Engineer: The target is a stage 0 sporulation protein A homolog from Bacillota, possibly a single domain, and the binder is an antibody Fv.

Target: MNSEKKSQLKKILVVDDEDIIRDLMGEILTLLGYEPILCGSPVDSIQLYLERHDEISLIFIDMIMPEISGRQLFDEFMKIDPTKKVIVLSGYSMEHETQKLLEDGVSAFVQKPVSIKELSKIISENIG

Starting design: VH: EVKLEESGGGLVQPGGSMKLSCVASRFKFEFINMNWVRQSPEKGLEWVAQIRREAQDYATHYAESVKGRFTISRDDSKSSVYLQMNNLRAEDTGIYYCTGTDGLNWGQGTLVTVSA VL: DIVMTQAAPSVPVTPGESVSISCRSSKSVLSSDGFNFLYWFLQRPGQSPQLLIYRASERDSGVPDRFSGSGSGTAFTLRISRVEAEDVGVYYCMQELEGRWTFGAGTKLELK

Co-folded model of the target and the binder:
């Protein structure tokens, strides 16, 4: 990545409090040709999104996080900039909540454990 | 809001075949695992089959009582799930419901009667 | 398959009373994530099943708070406080661990 003026990669925000998952997402997104913006604090991610939402092309949020749930974070992000698509990272046990979010405007979900194949497809279908 | 509508039930002789359909509206069907559940006075509610979403390779699962005779399938472009039932038996008689993740939404059911 | 047992086929009740309906599973329905994949449905006469409780204790949206679920391991309870006439019907427990569903035989709630 040495052509800062020639092209800029689309930026994808990832909010997940689990270090291992967040780092894995960063590695996969980089491999797929995107610039990951990784945030481990859902509370801090609200301020980050307020300041940088114009730069962000796609958002991934985890369903289970301490202090703020994926539902609450989705609602806060939609208050700030509802034009960005949100994809949820979800475990099997959270499918009820995930279905409710899909009805309320979440664009897609990726079931953990995360695969490159599934991520590539979901991103290509949703990134603007 | 979310609505499931089953169709295709009716009267059939033992050994016959029948195909049920279920169409969904007003949700992102491609992200939902779909199930068929049947109900009879003798057995109550009995899960029949499941088909998983594309991300899970459309994997299918069947109750032992129907394995080899029934085939579940889906068409995400039509928001539809199907149940092909072959070699029908009297004990397959019942109301057949389609339902999604966790039984959150149910159709009204379609009656299948297997009778000589 | 996990066998779901509802020992009581019916429970008589007077409106305004509270009742409990029991469900047992032949083995644990606890997922590796720490959630019980145990569900309660109500089927009113002539209607399709309606989800009341998911993950053993969570009410679906729109379900009155007089319905509550509890339990651990292999034993689960649905409690209905201040029973109303509209609560009559058949209550089913269901498990969904590993994607294969099994239902209890149902417990009919009847007015005395």
């Amino acid at each position: 990545m040495n052509s800062e003026k020639k092209s800029q990669l689309k930026k994808i925000l990832v909010v997940d409090d689990e270090d291992i998952i967040r780092d894995l997402m960063g590695e996969i997104l980089t491999l797929l040709g995107y610039e990951p913006i990784l945030c481990g604090s859902p509370v801090d991610s609200i301020q980050l999104y307020l300041e940088r939402h114009d730069e962000i092309s796609l958002i991934f949020i985890d369903m289970i996080m301490p202090e703020i749930s994926g539902r609450q974070l989705f609602d806060e992000f939609m208050k700030i900039d509802p034009t960005k698509k949100v994809i949820v990272l979800s475990g099997y046990s959270m499918e009820h909540e995930t279905q409710k979010l899909l009805e309320d405007g979440v664009s897609a979900f990726v079931q953990k454990p995360v695969s490159i194949k599934e991520l590539s497809k979901i991103i290509s279908e949703n990134i603007g | 809001e979310v609505k499931l509508e089953e169709s295709g039930g009716g009267l059939v002789q033992p050994g016959g075949s029948m195909k049920l359909s279920c169409v969904a509206s007003r949700f992102k069907f491609e992200f939902i695992n779909m199930n068929w559940v049947r109900q009879s006075p003798e057995k109550g509610l009995e899960w029949v089959a499941q088909i998983r979403r594309e991300a899970q390779d459309y994997a299918t699962h069947y109750a032992e009582s129907v394995k080899g005779r029934f085939t579940i399938s889906r068409d995400d472009s039509k928001s539809s799930v199907y149940l092909q039932m072959n070699n029908l038996r009297a004990e397959d008689t019942g109301i057949y419901y389609c339902t999604g993740t966790d039984g959150l939404n149910w159709g009204q059911g379609t009656l299948v009667t297997v009778s000589a | 398959d996990i066998v779901m047992t509802q020992a009581a086929p019916s429970v008589p009740v007077t409106p305004g009373e509270s009742v409990s309906i029991s469900c047992r599973s032949s083995k644990s329905v606890l997922s590796s994530d720490g959630f019980n994949f145990l569900y309660w449905f109500l089927q009113r006469p002539g209607q399709s099943p309606q989800l009341l409780i998911y993950r053993a204790s969570e009410r679906d949206s729109g379900v009155p708070d007089r319905f509550s679920g509890s339990g651990s391991g292999t034993a689960f309870t649905l409690r209905i406080s201040r029973v109303e006439a509209e609560d009559v019907g058949v209550y089913y427990c269901m498990q969904e661990l590993e994607g294969r569903w099994t239902f209890g035989a149902g417990t009919k709630l009847e007015l005395k």

How does it sit?

Analyst: These structures and outcomes are computed predictions, with no binding measurements behind them. H: and L: mark the antibody's heavy and light chains, each numbered sequentially; unprefixed residues are the target's. H:Phe31 rests on a hydrophobic patch of Leu102, Ala108, Phe109 and Ile122. CDR-H3 meets the helix carrying Glu95, His96, Gln99 and Lys100, while CDR-L1 covers the loop at Tyr92 and Ser93.

Engineer: The first trial is H:p.Phe31Tyr + H:p.Asp102Tyr. The phenylalanine sits on that patch, and the aspartate near the like-charged Glu95. What happens?

Analyst: It ranks lower than the start. H:Tyr31 gains a backbone hydrogen bond to Gln99 but loses Ile122, H:Tyr102 only grazes His96, and H:Arg53 loses its bond to Gln111. The hydroxyl may suit the patch poorly.

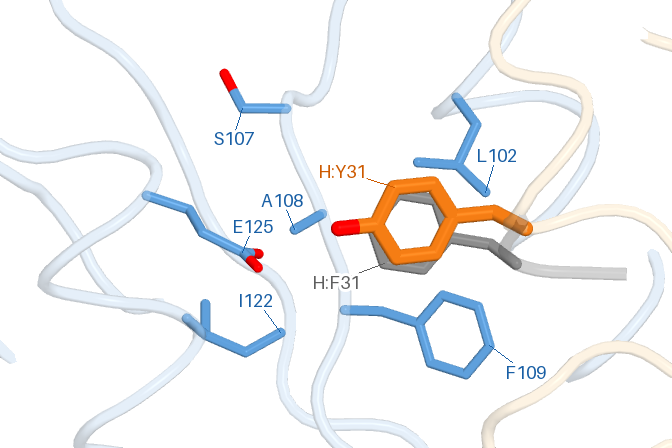
H:p.Phe31Tyr by Leu102, Ala108, Phe109 and Ile122, with the old side chain gray, the new one orange and the target blue. Throughout, dashed lines are the polar contacts of just the one model drawn; the text goes by what most predictions agree on, which may be fewer bonds.

Engineer: What about H:p.Phe31Leu + H:p.Thr101Asp? The threonine lies against Glu95.

Analyst: The pair is predicted to be severely damaging, and no reliable pose emerges. Leucine may underfill the patch, and aspartate may repel Glu95.

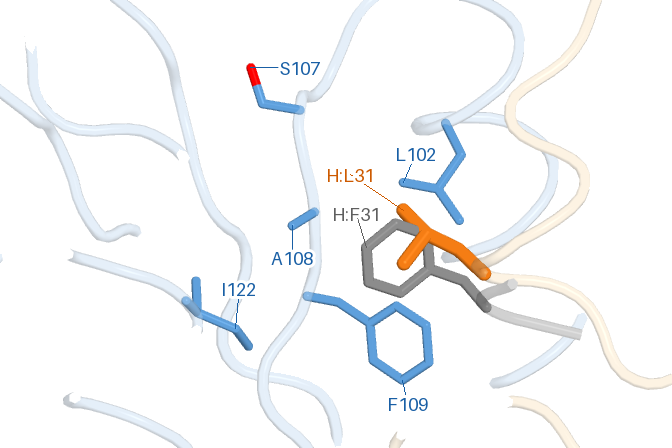
H:p.Phe31Leu near Leu102, Ala108 and Phe109.

Engineer: And H:p.Phe31Ser + H:p.Leu104Trp, where the leucine contacts His96, Gln99 and Lys100?

Analyst: This ranks far lower, with the placement uncertain. Serine presumably leaves the patch uncovered, while tryptophan could crowd the helix.

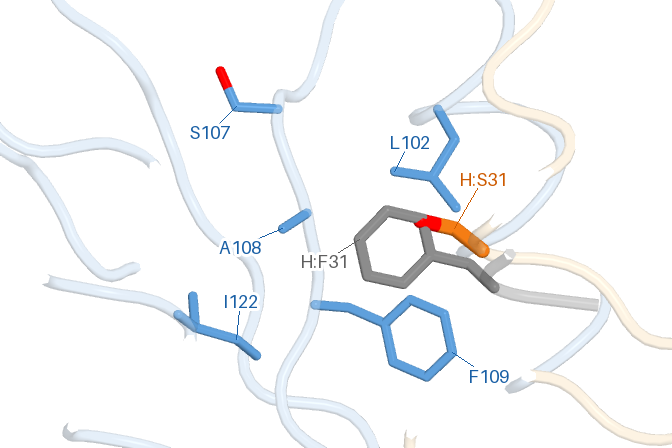
H:p.Phe31Ser near Leu102, Phe109 and Ile122.

Engineer: In L:p.Ser31Asn + L:p.Phe35Tyr, the serine just brushes Ser93 and the phenylalanine packs against it. How does that fare?

Analyst: The modelled interaction gets stronger, making this the best design so far. L:Asn31 hydrogen-bonds to Ser93, L:Tyr35 also reaches Met94, and H:Gln56 bonds to Gln111. The longer side chains probably fit the loop better, though neither can be credited alone.

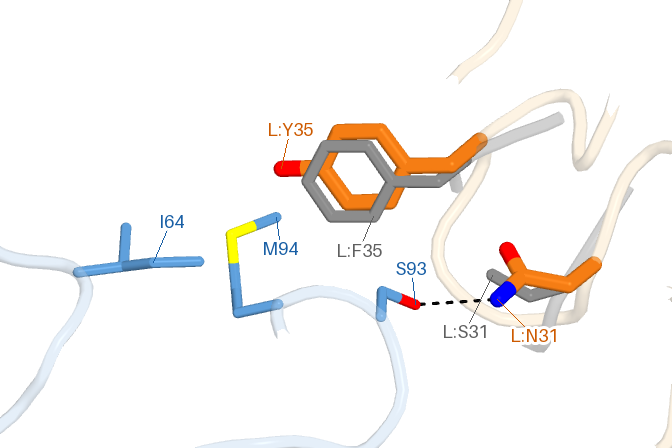
L:p.Ser31Asn + L:p.Phe35Tyr beside Ile64, Ser93 and Met94.

Engineer: On that design, consider H:p.Arg53Tyr + H:p.Asp102Gln. The arginine contacts Phe109 and bonds to Gln111; the aspartate, near Glu95, now bonds to the His96 backbone.

Analyst: It ranks lower. H:Gln102 keeps its backbone bond and sheds the charge, but H:Tyr53 retains only Phe109. Losing the Gln111 bond is a plausible cost.

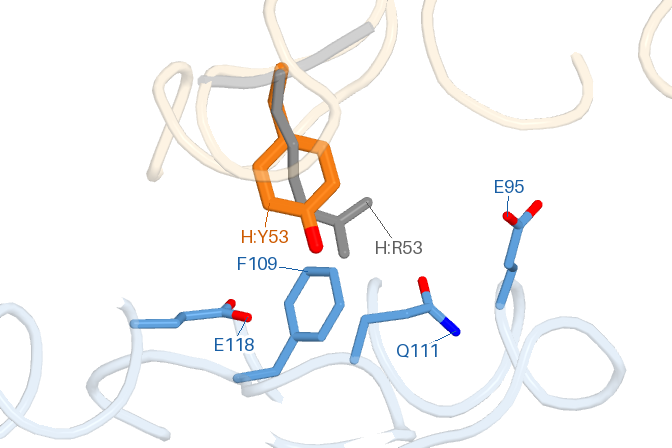
H:p.Arg53Tyr near Phe109 and Gln111.

Engineer: What of H:p.Ile32Pro + L:p.Arg55Tyr? The isoleucine touches Gln99. The arginine meets the Ser93 backbone and Met94, and salt-bridges Glu97.

Analyst: The modelled interaction gets much weaker, without a dependable pose. Tyrosine cannot form that salt bridge, and proline may distort CDR-H1.

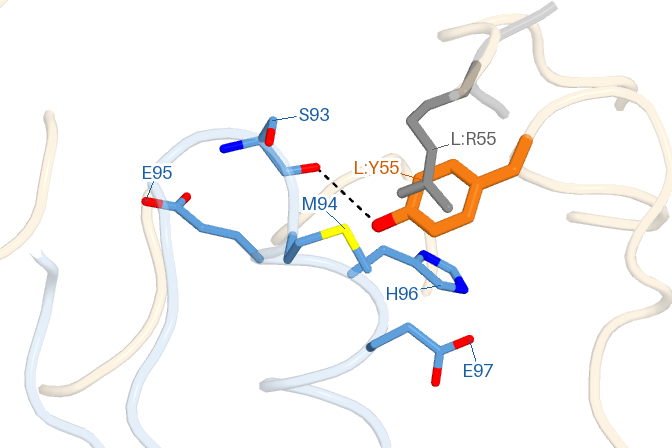
L:p.Arg55Tyr near Ser93, Met94 and Glu97.

Engineer: Take H:p.Ala55Leu + L:p.Tyr35Glu. The alanine sits against Glu118, the tyrosine against Ser93 and Met94.

Analyst: That ranks far lower, and no convincing complex forms. Leucine may be too bulky, or glutamate a poor substitute for a ring on this acidic face.

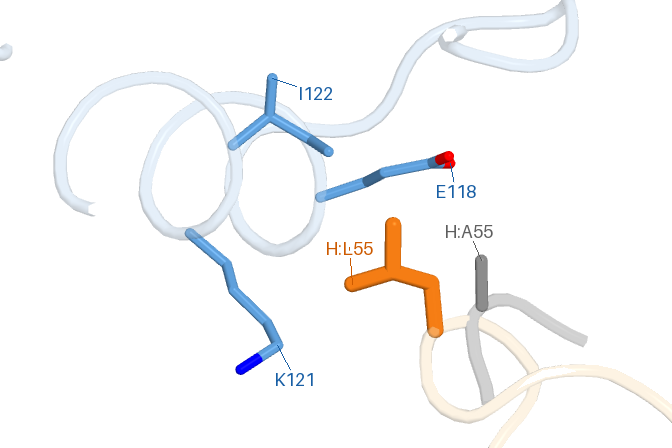
H:p.Ala55Leu near Glu118, Lys121 and Ile122.

Engineer: How about H:p.Leu104Phe + L:p.Asp60Leu? The leucine packs against His96 and Lys100; the aspartate hydrogen-bonds to the former and salt-bridges the latter.

Analyst: These replacements are predicted to be highly damaging, leaving the pose unresolved. Lys100 would lose its charged partner, and the ring may not fit.

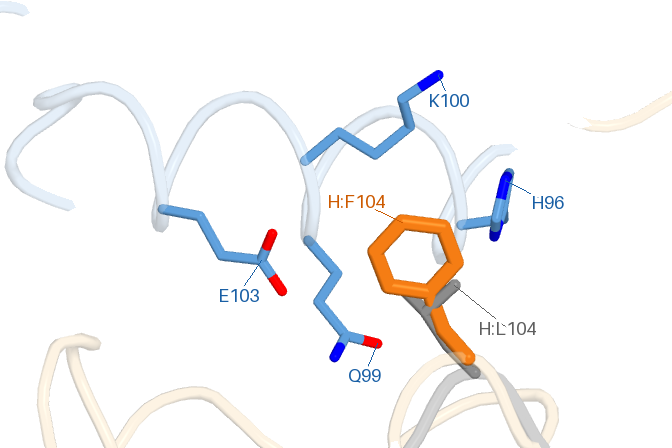
H:p.Leu104Phe near His96, Gln99 and Lys100.

Engineer: Next is H:p.Phe31Leu + L:p.Asp33Thr. The phenylalanine covers the hydrophobic patch, and the aspartate bonds to Ser93.

Analyst: The modelled interaction gets weaker. L:Thr33 keeps the bond, but H:Leu31 loses Phe109 and Ile122, suggesting that the patch needs the ring's reach.

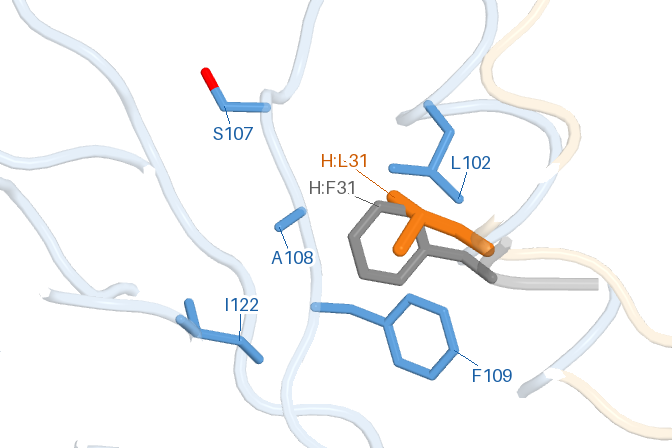
H:p.Phe31Leu with Leu102, Ala108, Phe109 and Ile122.

Engineer: And L:p.Tyr35Trp + L:p.Phe37Tyr? Both original rings rest on Ser93, the tyrosine also on Met94.

Analyst: The design ranks lower. L:Tyr37 gains Tyr92 and a bond to the Ser93 backbone, but L:Trp35 loses Met94, and L:Asn31 and L:Asp33 both release Ser93. The added bulk may displace CDR-L1.

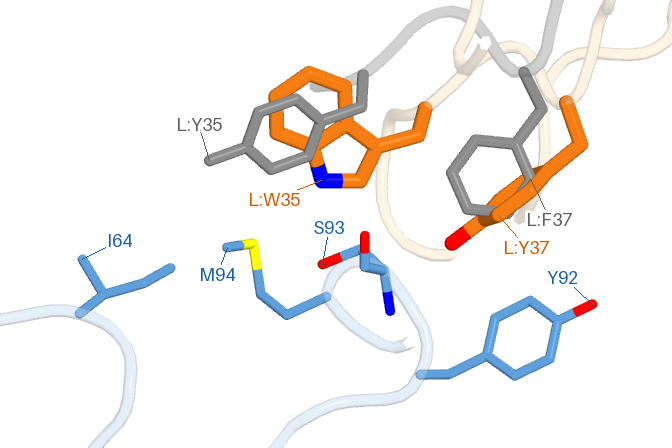
L:p.Tyr35Trp + L:p.Phe37Tyr beside Tyr92, Ser93 and Met94.

Engineer: What does H:p.Leu104Val + H:p.Asn105Arg do? The leucine contacts His96 and Lys100, and the asparagine skims Glu103.

Analyst: It is predicted to be damaging. H:Arg105 salt-bridges Glu103 but approaches the positive Lys100, while H:Val104 trades Lys100 for Gln99. Repulsion or poorer packing may outweigh the new bridge.

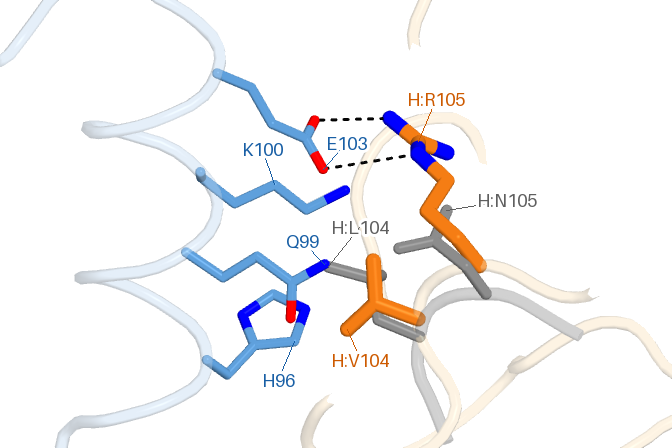
H:p.Leu104Val + H:p.Asn105Arg near His96, Gln99, Lys100 and Glu103.

Engineer: Consider H:p.Glu30Arg + H:p.Asp102Asn. The glutamate has no consistent contact; the aspartate bonds to the His96 backbone near Glu95.

Analyst: This is predicted to be advantageous and becomes the best design so far. H:Arg30 salt-bridges Glu125, despite nearby Lys121, and H:Asn102 keeps the backbone bond without repelling Glu95. Better charge matching is the likely reason. Tyrosine and glutamine also neutralized H:Asp102, in pairs that rank lower, so neutrality alone guarantees nothing.

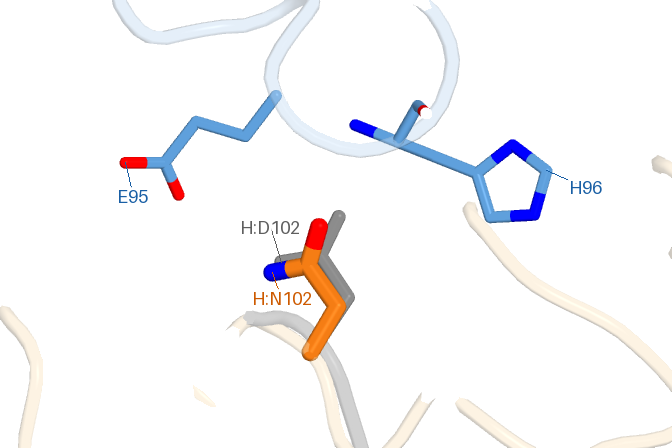
H:p.Asp102Asn beside Glu95 and His96.

Engineer: From there, what about H:p.Glu54Asp + L:p.Asp60Gln? The glutamate salt-bridges Lys121; the aspartate holds His96 and Lys100.

Analyst: The modelled interaction gets weaker. H:Asp54 keeps its bridge and L:Gln60 still bonds to His96, but both L:Gln60 and L:Ser61 miss Lys100. That lysine seems to need an acidic partner.

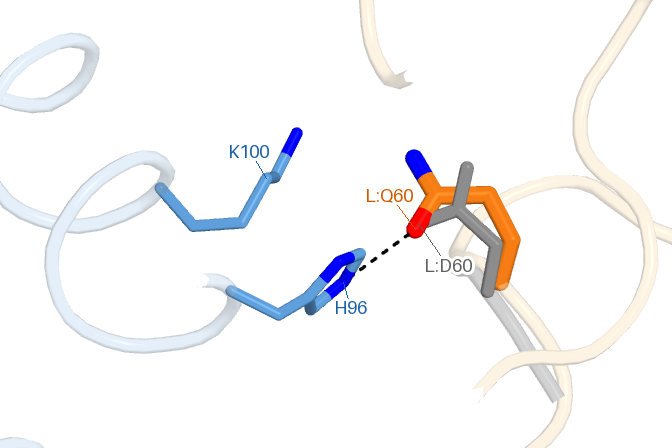
L:p.Asp60Gln beside His96 and Lys100.

Engineer: And H:p.Arg53Met + H:p.Leu104Ile? The arginine engages Phe109 and Gln111, the leucine Lys100.

Analyst: It ranks lower. H:Met53 keeps Phe109 without bonding to Gln111, and H:Ile104 shifts to His96 and Gln99. As with tyrosine and valine at these positions, the lost contacts may matter.

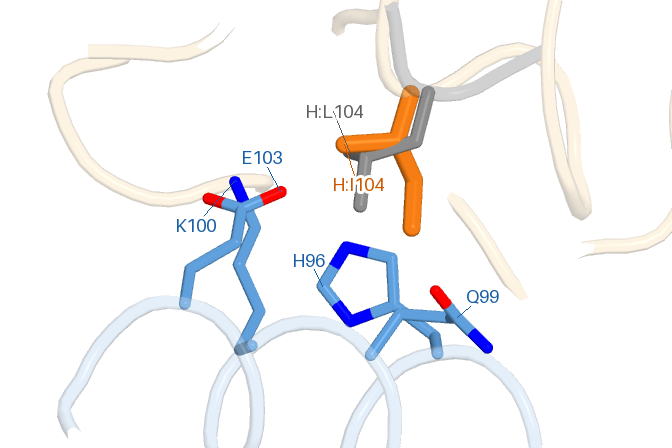
H:p.Leu104Ile near His96, Gln99 and Lys100.

Engineer: In H:p.Ile32Leu + H:p.Thr101Asn, the isoleucine hardly reaches Gln99, while the threonine packs against Glu95 and Gln99. What follows?

Analyst: The pair ranks higher and is carried forward. H:Asn101 hydrogen-bonds to Gln99, which H:Leu32 still only grazes. H:Phe27 now settles on Gln99, Leu102 and Glu103, although H:Val2 and H:Lys28 lose contacts. The new bond and repacking may both contribute.

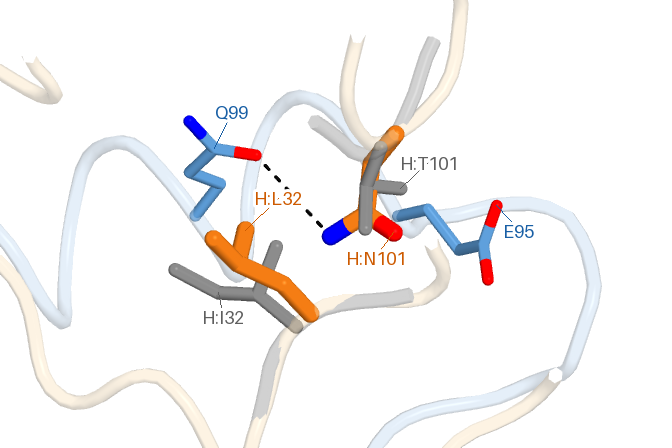
H:p.Ile32Leu + H:p.Thr101Asn near Glu95 and Gln99.

Engineer: How does H:p.Arg53Thr + L:p.Tyr54Asn compare? The arginine holds Phe109 and Gln111, and the framework tyrosine lies against His96.

Analyst: It ranks far below the best design so far. L:Asn54 keeps His96 and bonds to Glu97, but H:Thr53 has no stable contact, and CDR-H3 loses bonds to Gln99 and Glu95. Threonine is probably too short.

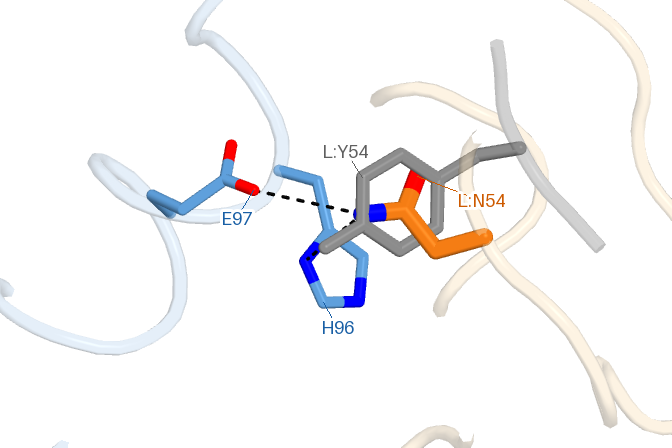
L:p.Tyr54Asn beside His96 and Glu97.

Engineer: What about H:p.Asn101Gly + L:p.Tyr35Arg? The asparagine bonds to Gln99, and the tyrosine rests on Ser93.

Analyst: The modelled interaction gets much weaker. L:Arg35 hydrogen-bonds to Ser93, but H:Gly101 scarcely meets Gln99 and H:Phe27 leaves the helix. Losing the amide and the ring may loosen both sites.

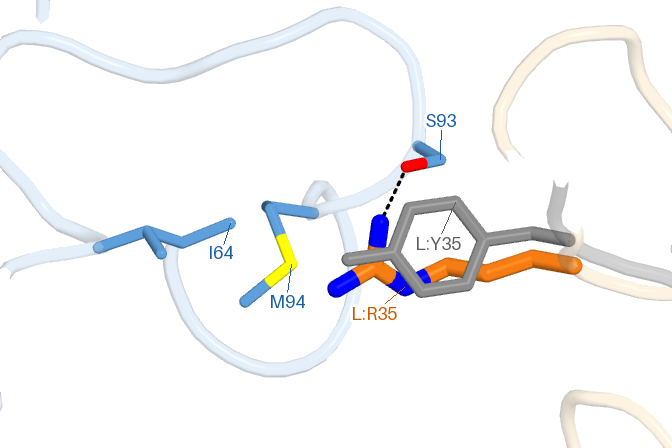
L:p.Tyr35Arg near Ile64, Ser93 and Met94.

Engineer: Which design is best overall?

Analyst: The one carrying H:p.Glu30Arg + H:p.Ile32Leu + H:p.Thr101Asn + H:p.Asp102Asn + L:p.Ser31Asn + L:p.Phe35Tyr. It ranks far higher than the start, with a confidently predicted interface.

Final design: VH: EVKLEESGGGLVQPGGSMKLSCVASRFKFRFLNMNWVRQSPEKGLEWVAQIRREAQDYATHYAESVKGRFTISRDDSKSSVYLQMNNLRAEDTGIYYCTGNNGLNWGQGTLVTVSA VL: DIVMTQAAPSVPVTPGESVSISCRSSKSVLNSDGYNFLYWFLQRPGQSPQLLIYRASERDSGVPDRFSGSGSGTAFTLRISRVEAEDVGVYYCMQELEGRWTFGAGTKLELK

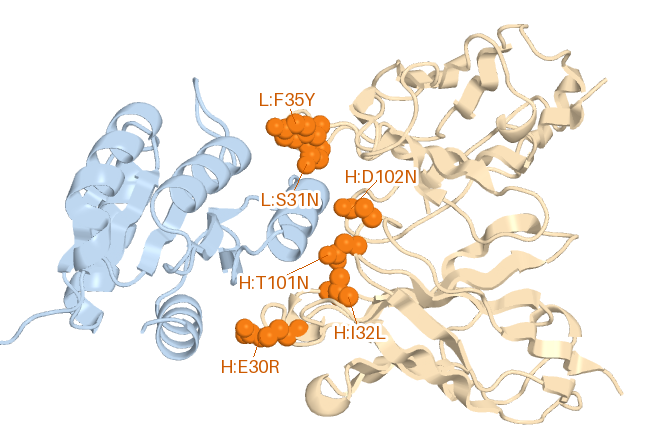
The whole final complex, with the target pale blue, the binder pale orange and side chains differing from the start as orange spheres.

Engineer: So what does this target want?

Analyst: Paired replacements leave individual credit uncertain, but the predictions favor phenylalanine at H:31 on the hydrophobic patch, with H:Phe27 alongside, and H:Leu104 against the helix. They favor small neutral amides at H:101 and H:102 for Gln99, Glu95 and the His96 backbone. Around Ser93, they favor the rings of L:Tyr35 and L:Phe37, plus hydrogen bonds from L:Asn31 and L:Asp33.

Long or charged side chains complete the interface: H:Arg53 reaches Phe109 and Gln111, H:Arg30 pairs with Glu125, H:Arg52 with Glu95, L:Arg55 with Glu97, and L:Asp60 with Lys100. The predictions argue against acidic CDR-H3 residues near Glu95, shrinking H:Phe31, reshaping H:Leu104, putting charge or extra bulk at L:35, and stripping Gln111 or Lys100 of their polar partners.